# Antibody replacements against a Cyanophyceae DUF4160 protein

This site on a DUF4160 domain-containing protein from Cyanophyceae mixes hydrophobic side chains with lysines and glutamates on a largely helical surface. A binder has to cover the greasy patches without leaving buried polar groups unpaired.

Target sequence: MPTVFNDNGFRGMVYPNDHDPVHVHAYKRGSQAKINAKTLELIAVMGEYSKKDLKKAKQLTAKYQAVIFEKWEELYG

Starting antibody Fv: VH: QVQLVQSGSELKKPGASVKVSCKASEYLSSIYRMNWVKQAPGQGFEWMGWIFVKTSEATYAQGFTGRFVFSLDTSVSTAYLQISSLKAEDTATYYCANTKLGAFIYWGQGTTVTVSS VL: DVVMTQTPPSLPVNPGEPASISCRSSQSLVLDEDTNYLHWYLQKPGQSPQLLIYKASNRASGVPDRFSGSGSGTDFTLKISWVEAEDVGVYFCSQSLFVPPTFGGGTKLEIK

A model of the two together, with the target as the first chain:
């Protein structure tokens, strides 16, 4: 499972098991937020994820969009 | 191999509009995102944003969120860049490009837009 | 935005001599342990850019092996082991780790 960022204590990963929507999993301290990579909307949270951490995870998802889409494209062609 | 062929150079007055076309070879459906890149005379490159070919969803870089519109016509395998209310600072060569392996691998030949009074 | 600083801005070289171009980024371009999202392009006179090196050290298809890239993190180098007349143009580094992708200011290589 490719890592797409490791920044400010967040680890972003891509799981290309579903074609829609392109999304990233942002991990912090054992919790995760699933974020739509195109719209930056929250899809789901597993565990506890503060509003401040969610805002940061969305910012990081935006910052690394090029890598996220590159890795997604590599897996699905 | 992808070939990107752009429309011809344009001479425009301030306040006019221009629509640059970028025709992909028969491989348009294999392009995930089409990027647009600006090169002002004697300068480097500035990424303008991208458009997803399958969905026509566009993302614009900061500084290109107003007068710039990306669009597609899949029936003729063509991407478009439209610039409205042209200003002198829009004088540049505009490229369409797509990425592979993180890098811009395929580039159109460029379309030079000159804006002068 | 990540600032990409190239040196030198102009590089006059005799044919057959080596050339070296430096690119420095304002932030580290390493993702994972080994992958650097740094690329090199050549824009020959009157042409669109062509990819030379991707991810710091990988030559693009059709690029002669006299071109090589090296470096990691924030400091990168493009080397031409011997310059030929066809190498004339402007060389650009670029990063694609962060949005927006950004480019260096260019290095104009000229034959003396």
């Amino acid at each position: 499972m490719p890592t797409v960022f490791n920044d400010n204590g967040f680890r972003g990963m891509v799981y290309p098991n579903d074609h829609d929507p392109v999304h990233v999993h942002a991990y912090k301290r054992g919790s995760q937020a699933k974020i739509n990579a195109k719209t930056l909307e929250l899809i789901a949270v597993m565990g506890e994820y503060s509003k401040k951490d969610l805002k940061k995870a969305k910012q990081l998802t935006a910052k690394y969009q090029a890598v996220i889409f590159e890795k997604w494209e590599e897996l699905y062609g | 191999q992808v070939q990107l062929v752009q429309s011809g150079s344009e001479l425009k007055k301030p306040g006019a509009s221009v629509k640059v076309s970028c025709k992909a070879s028969e491989y348009l459906s294999s392009i995930y995102r089409m990027n647009w890149v600006k090169q002002a005379p004697g300068q480097g490159f500035e990424w303008m944003g991208w458009i997803f070919v399958k969905t026509s969803e566009a993302t614009y870089a900061q500084g290109f969120t107003g007068r710039f519109v990306f669009s597609l016509d899949t029936s003729v395998s063509t991407a478009y860049l439209q610039i409205s209310s042209l200003k002198a600072e829009d004088t540049a060569t505009y490229y369409c490009a797509n990425t592979k392996l993180g890098a811009f691998i395929y580039w159109g030949q460029g379309t030079t837009v000159t804006v002068s009074s | 935005d990540v600032v990409m600083t190239q040196t030198p801005p102009s590089l006059p070289v005799n044919p057959g001599e080596p050339a070296s171009i430096s690119c420095r980024s304002s932030q580290s371009l390493v993702l994972d342990e080994d992958t650097n999202y740094l690329h090199w392009y050549l824009q020959k006179p009157g042409q669109s850019p062509q990819l030379l090196i991707y991810k710091a050290s990988n030559r693009a298809s059709g690029v002669p092996d006299r071109f090589s890239g090296s470096g990691s993190g924030t400091d990168f180098t493009l080397k031409i082991s011997w310059v030929e007349a066809e190498d004339v143009g402007v060389y650009f580094c670029s990063q694609s780790l962060f949005v927006p992708p950004t480019f260096g200011g260019g290095t104009k290589l000229e034959i003396k």

All structures and binding outcomes here are computed, and none has been checked by experiment. Numbering is sequential along each chain. Antibody residues are marked heavy-chain or light-chain, and unmarked residues are the target's. Each mutant is made from and compared with the reference, the best design so far.

## Light-chain Y37D/F98W

Light-chain Tyr37 touches Val67 and hydrogen-bonds to Glu70, while light-chain Phe98 rests on Lys63 and Tyr64. The predicted loss is large, and no reliable pose emerges. Aspartate may forfeit the ring's packing while repelling Glu70.

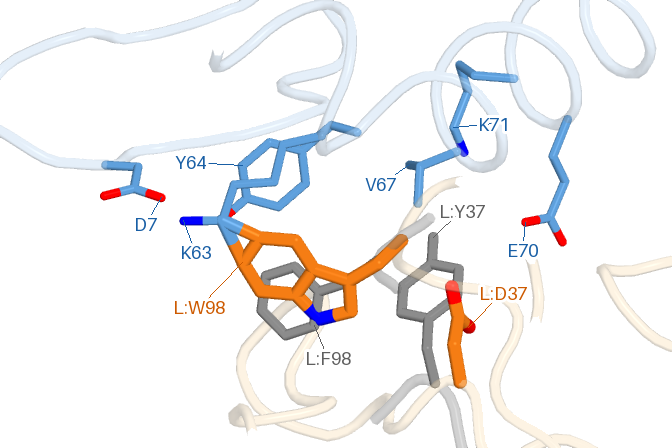
Light-chain Y37D/F98W near Lys63, Tyr64, Val67 and Glu70, with old side chains gray, new ones orange and target residues blue. In every panel, a dashed line is a polar contact in that particular model; the text goes by what most predictions agree on, which may be fewer bonds.

## Light-chain L97F/F98Y

In CDR-L3, light-chain Leu97 and Phe98 both contact the target's Tyr64. The mutant scores below the reference. The new phenylalanine adds Val67, but the tyrosine only grazes the target and heavy-chain Trp50 leaves Gln65 and Ala66, suggesting a shifted fit.

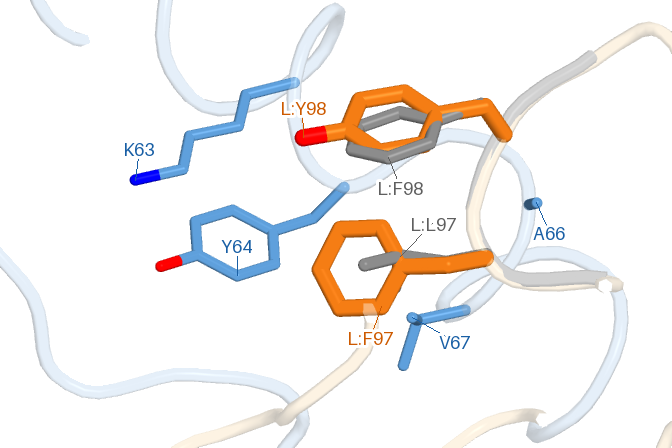
Light-chain L97F/F98Y near Lys63, Tyr64 and Val67, with the old binder overlaid on the new pose.

## Heavy-chain F52Q/L101Y

Heavy-chain Phe52 in CDR-H2 lies against Lys38 and Phe69, and heavy-chain Leu101 in CDR-H3 brushes Glu70 and Glu74. The pair is predicted to stabilize the complex and is carried forward. Glutamine keeps Phe69, and tyrosine only skims Glu70. Lys38 trades its salt bridge with heavy-chain Glu57 for a hydrogen bond to the heavy-chain Ala58 backbone, perhaps because the slimmer glutamine leaves room.

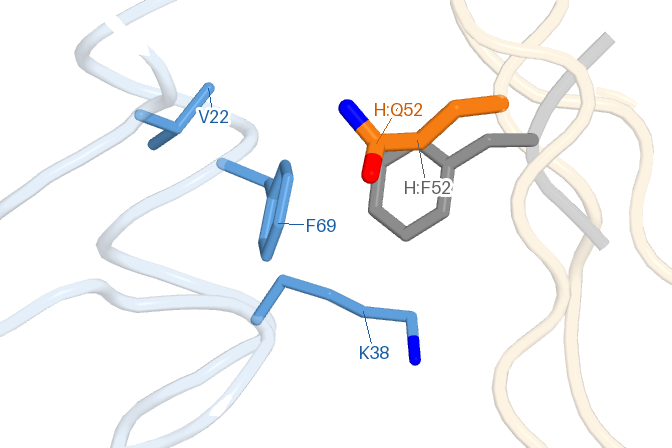
Heavy-chain F52Q beside Val22, Lys38 and Phe69.

## Heavy-chain W50T, light-chain V99H

Heavy-chain Trp50 spans Gln65, Ala66 and Phe69. Light-chain Val99 touches Gln65 and Ala66 and bonds backbone to backbone with Lys63. This mutant is expected to be a much weaker binder. Histidine adds a hydrogen bond to Gln65, but threonine makes no lasting contact, so the missing indole is the likelier cause.

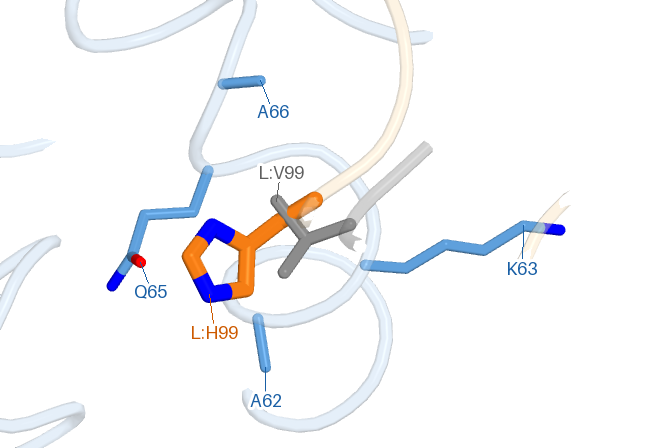
Light-chain V99H beside Lys63, Gln65 and Ala66.

## Heavy-chain S30T/Q52F, light-chain L97Y

Heavy-chain Ser30 has no steady partner, heavy-chain Gln52 touches Phe69, and light-chain Leu97 touches Tyr64. The result is a large predicted loss. Tyrosine reaches Val67, but the backbone hydrogen bonds of heavy-chain Ala58 and Gly102 disappear. The restored phenylalanine meets Lys38 again and may draw it out of position.

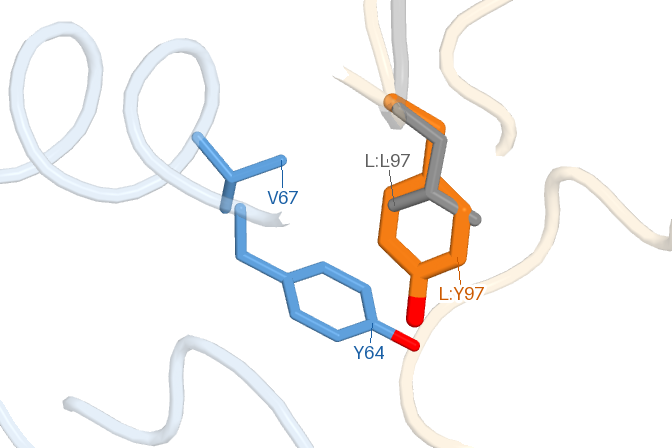
Light-chain L97Y with Tyr64 and Val67.

## Heavy-chain E57L, light-chain L97T/F98Y

Heavy-chain Glu57 lies against Lys38, while light-chain Leu97 and Phe98 share the target's Tyr64. By the model, the mutant is far less likely to bind. Tyrosine preserves the old ring's contacts, but the new leucine and threonine hardly reach the target, and Lys38 loses its bond to heavy-chain Ala58. Thinner packing plausibly contributes.

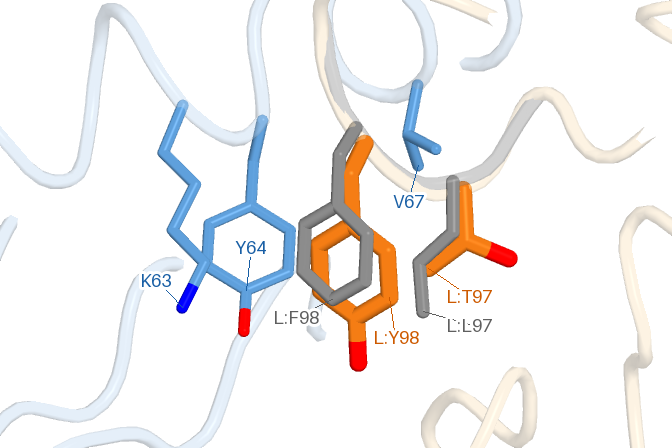
Light-chain L97T/F98Y near Lys63, Tyr64 and Val67.

## Heavy-chain Y32R/G102R, light-chain V99A

Heavy-chain Tyr32 touches Glu73, the heavy-chain Gly102 backbone bonds to Glu70, and light-chain Val99 sits against Gln65 and Ala66. The mutant scores far below the reference and cannot be placed with confidence. Despite the acidic surface nearby, arginine may be too bulky for the glycine's space.

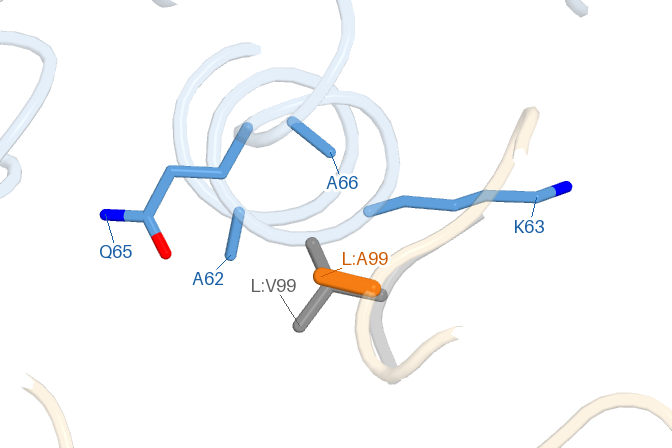
Light-chain V99A near Lys63, Gln65 and Ala66.

## Heavy-chain R33L, light-chain L31N

Heavy-chain Arg33 rests on Phe69 and forms a salt bridge with Glu73, while light-chain Leu31 covers Val4. These replacements are predicted to destabilize the complex severely. The new leucine keeps Phe69 but cannot pair with a charge, and asparagine lets go of Val4. Either loss could matter.

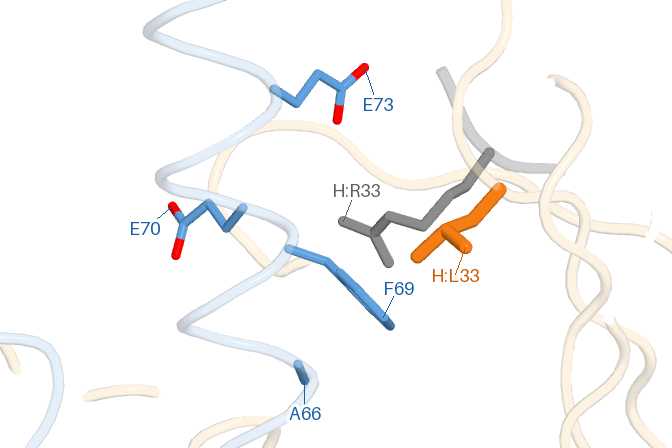
Heavy-chain R33L with Phe69, Glu70 and Glu73.

## Heavy-chain A58D, light-chain Y37M

Heavy-chain Ala58 bonds to Lys38 through its backbone, and light-chain Tyr37 touches Val67 and now bonds to Lys71. A large predicted loss follows, with no dependable pose. The parallel with light-chain Y37D suggests that this tyrosine matters, though neither mutant isolates it.

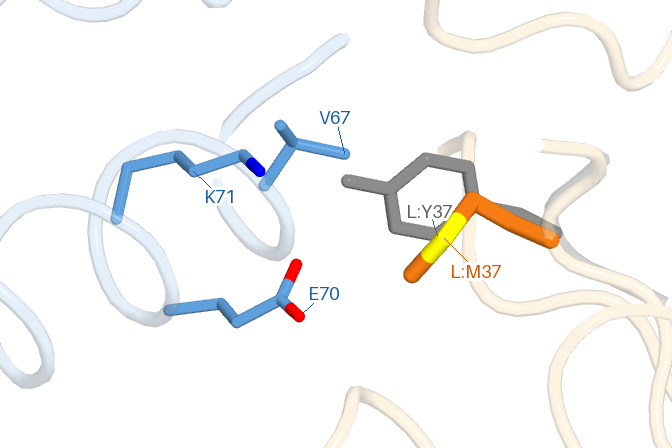
Light-chain Y37M overlaid on the reference pose near Val67, Glu70 and Lys71.

## Light-chain D32S/V99T

Light-chain Asp32 in CDR-L1 touches Thr3, and light-chain Val99 meets the helix at Lys63, Gln65 and Ala66. The mutant scores above the reference and replaces it. Serine makes no stable contact, while threonine keeps the Lys63 bond and adds hydrogen bonds to the backbone of Gln65 and Ala66. A hydroxyl on a valine-sized side chain probably suits this polar spot. Glu70 also exchanges light-chain Lys55 for heavy-chain Arg33 as its salt-bridge partner and gains hydrogen bonds to CDR-H3.

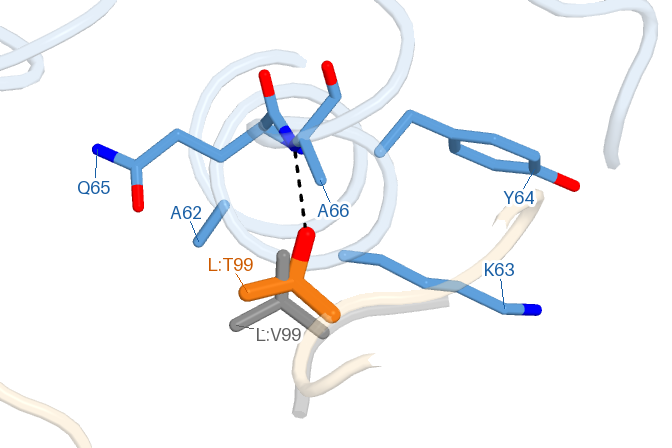
Light-chain V99T alongside Lys63, Gln65 and Ala66.

## Heavy-chain I105L, light-chain S32D/L97Y

Heavy-chain Ile105 and light-chain Ser32 lack steady contacts, while light-chain Leu97 now covers Tyr64 and Val67. This mutant is expected to be a stronger binder and becomes the reference. The restored aspartate hydrogen-bonds to Asn6, and tyrosine keeps the packing while bonding to the Val4 backbone, linking helix and strand. That bond, absent from the earlier light-chain L97Y mutant, may explain part of the gain.

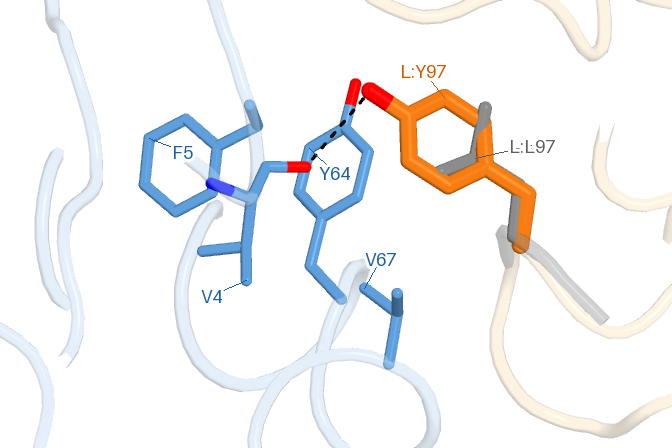
Light-chain L97Y among Val4, Phe5, Tyr64 and Val67.

## Light-chain Y97F/F98H

Light-chain Tyr97 bonds to Val4, and light-chain Phe98 covers Lys63 and Tyr64. The outcome is a predicted loss. Phenylalanine still packs but lacks the hydroxyl for Val4, and histidine retains only Tyr64, so both may contribute.

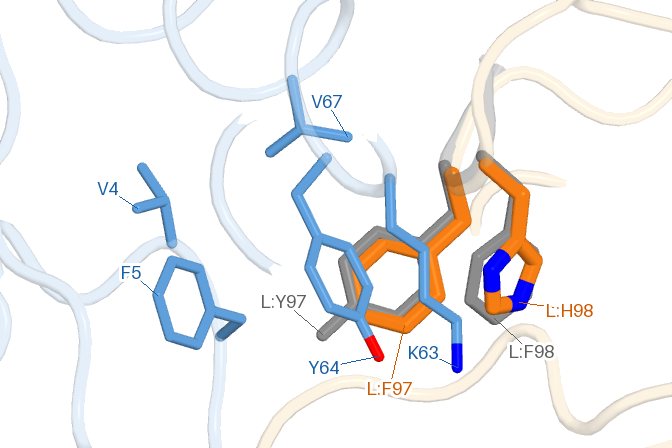
Light-chain Y97F/F98H near Val4, Lys63, Tyr64 and Val67.

## Heavy-chain Y32I/R33K/W50L

Heavy-chain Tyr32 contacts Glu73, Tyr76 and the Gly77 backbone, heavy-chain Arg33 pairs with Glu70 and Glu73, and heavy-chain Trp50 covers Gln65, Ala66 and Phe69. The model makes this mutant much less likely to bind. Isoleucine and lysine keep only Glu73, and leucine loses touch. The smaller side chains apparently cannot span this surface.

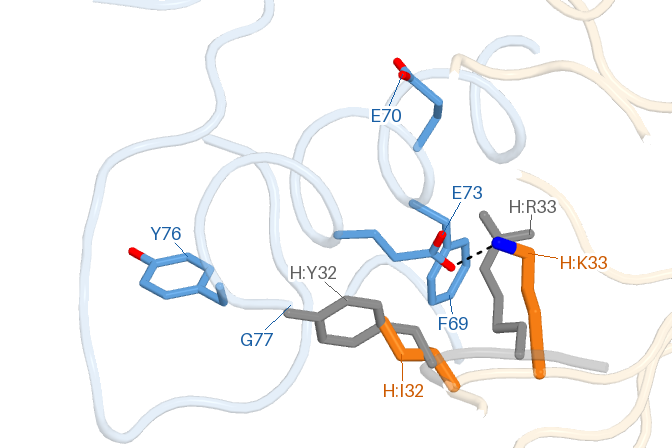
Heavy-chain Y32I/R33K with Phe69, Glu70, Glu73 and Tyr76.

## Heavy-chain A58M, light-chain Y97W/F98Y

Heavy-chain Ala58 bonds to Lys38, light-chain Tyr97 links Val4 with Tyr64 and Val67, and light-chain Phe98 covers Lys63 and Tyr64. The mutant scores far below the reference. Yet the replaced positions keep their contacts, and only the bond from heavy-chain Tyr32 to Gly77 goes. The contacts do not explain so large a drop.

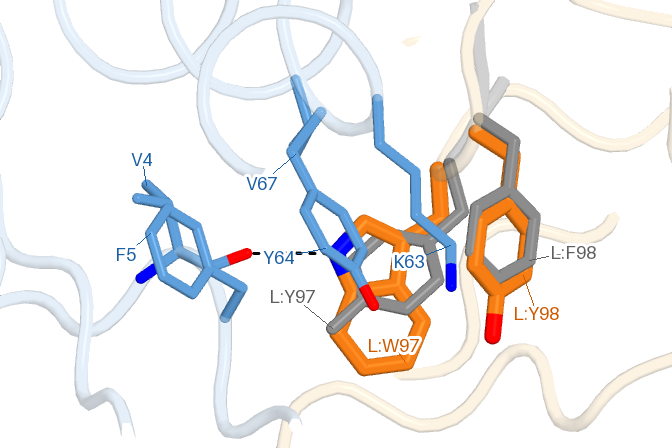
Light-chain Y97W/F98Y beside Val4, Lys63, Tyr64 and Val67.

## Light-chain S96A/T99I

Light-chain Ser96 grazes Ala66 and Val67, while the light-chain Thr99 hydroxyl bonds to the backbone of Lys63, Gln65 and Ala66. The pair is predicted to destabilize the complex. Alanine sits much as serine does, but isoleucine cannot make the hydroxyl's bonds, which is the probable cost.

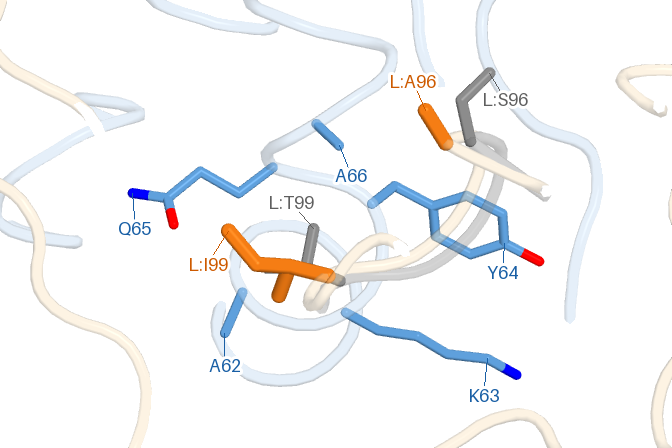
Light-chain S96A/T99I near Lys63, Gln65 and Ala66.

## Heavy-chain G102S, light-chain F98M

The heavy-chain Gly102 backbone bonds to Glu70, and light-chain Phe98 lies on Lys63 and Tyr64. A weaker binder is expected. Methionine preserves the packing, but serine loses the Glu70 bond and light-chain Thr99 loses its side-chain bond to Lys63. Glycine may allow a loop shape that serine disfavors.

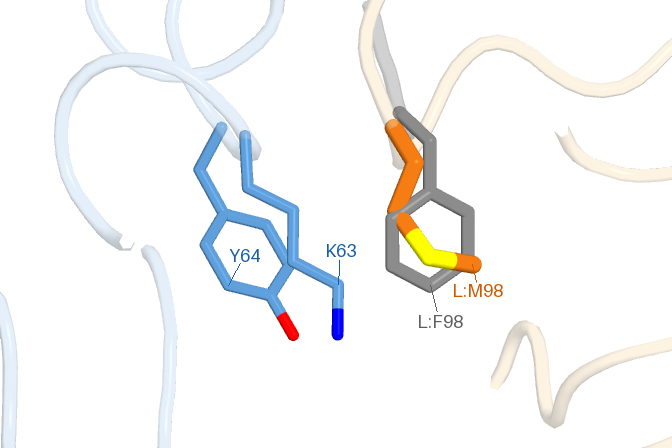
Light-chain F98M with Lys63 and Tyr64.

## Heavy-chain E57Y, light-chain T99D

Heavy-chain Glu57 now only brushes Lys38, while light-chain Thr99 bonds to the helix backbone. The predicted loss is severe. Tyrosine settles against Lys38, but aspartate drops the threonine's side-chain bonds, and heavy-chain Arg33 loses its Glu70 salt bridge. Burying a charge in place of a hydroxyl is probably costly.

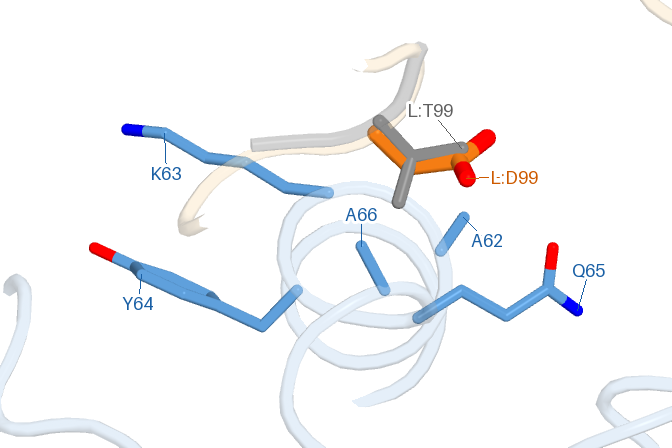
Light-chain T99D beside Lys63, Gln65 and Ala66.

## Light-chain D32G/Y97L

Light-chain Asp32 bonds to Asn6, and light-chain Tyr97 to the Val4 backbone. By the model, this mutant is less likely to bind. Leucine still covers Tyr64 and Val67, but both hydrogen bonds vanish, which suggests that polar contact with the strand is useful.

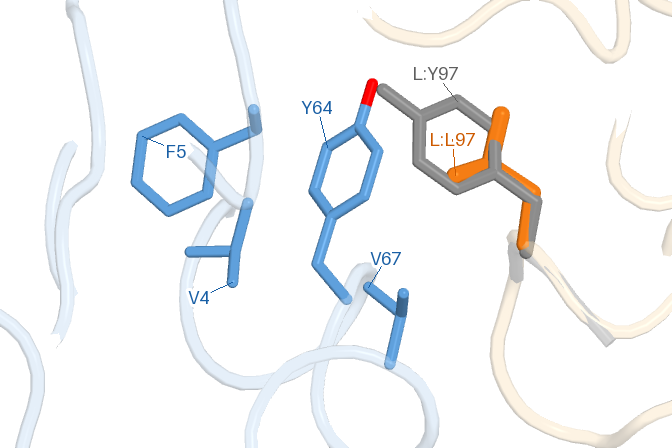
Light-chain Y97L among Val4, Phe5, Tyr64 and Val67.

## What the predictions favor

The best design carries heavy-chain F52Q/L101Y/I105L and light-chain L97Y/V99T. It scores far above the starting antibody, and its interface is predicted with confidence.

Final sequence: VH: QVQLVQSGSELKKPGASVKVSCKASEYLSSIYRMNWVKQAPGQGFEWMGWIQVKTSEATYAQGFTGRFVFSLDTSVSTAYLQISSLKAEDTATYYCANTKYGAFLYWGQGTTVTVSS VL: DVVMTQTPPSLPVNPGEPASISCRSSQSLVLDEDTNYLHWYLQKPGQSPQLLIYKASNRASGVPDRFSGSGSGTDFTLKISWVEAEDVGVYFCSQSYFTPPTFGGGTKLEIK

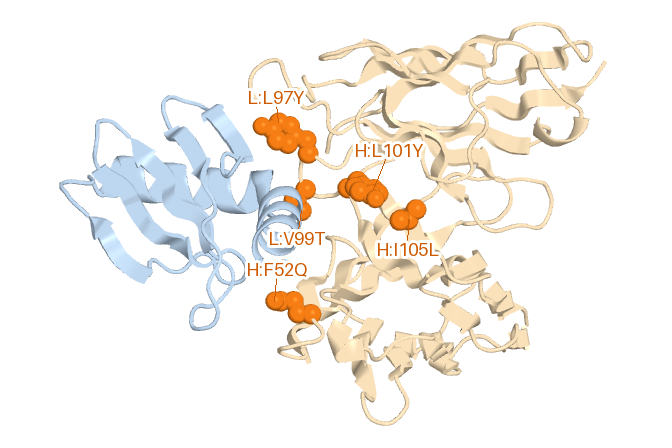
The final complex, with the target pale blue, the binder pale orange and side chains that differ from the start as orange spheres.

Every mutant combines replacements, so preferences at single positions are inferences. On the light chain, the predictions favor side chains that pack while offering a hydroxyl to the target's backbone: light-chain Tyr97 toward Val4, and light-chain Thr99 toward Lys63, Gln65 and Ala66. Light-chain Leu31, Tyr37 and Phe98 supply hydrophobic cover, and light-chain Asp32 gives the target's Asn6 a polar partner.

On the heavy chain, they favor large aromatics at positions 32 and 50, arginine at 33 for the target's Glu70 and Glu73, glutamine at 52 and glycine at 102. They argue against shrinking those aromatics, replacing light-chain Tyr37 or Phe98, crowding heavy-chain Gly102, or exchanging the light-chain Thr99 hydroxyl for a charged or purely hydrophobic group.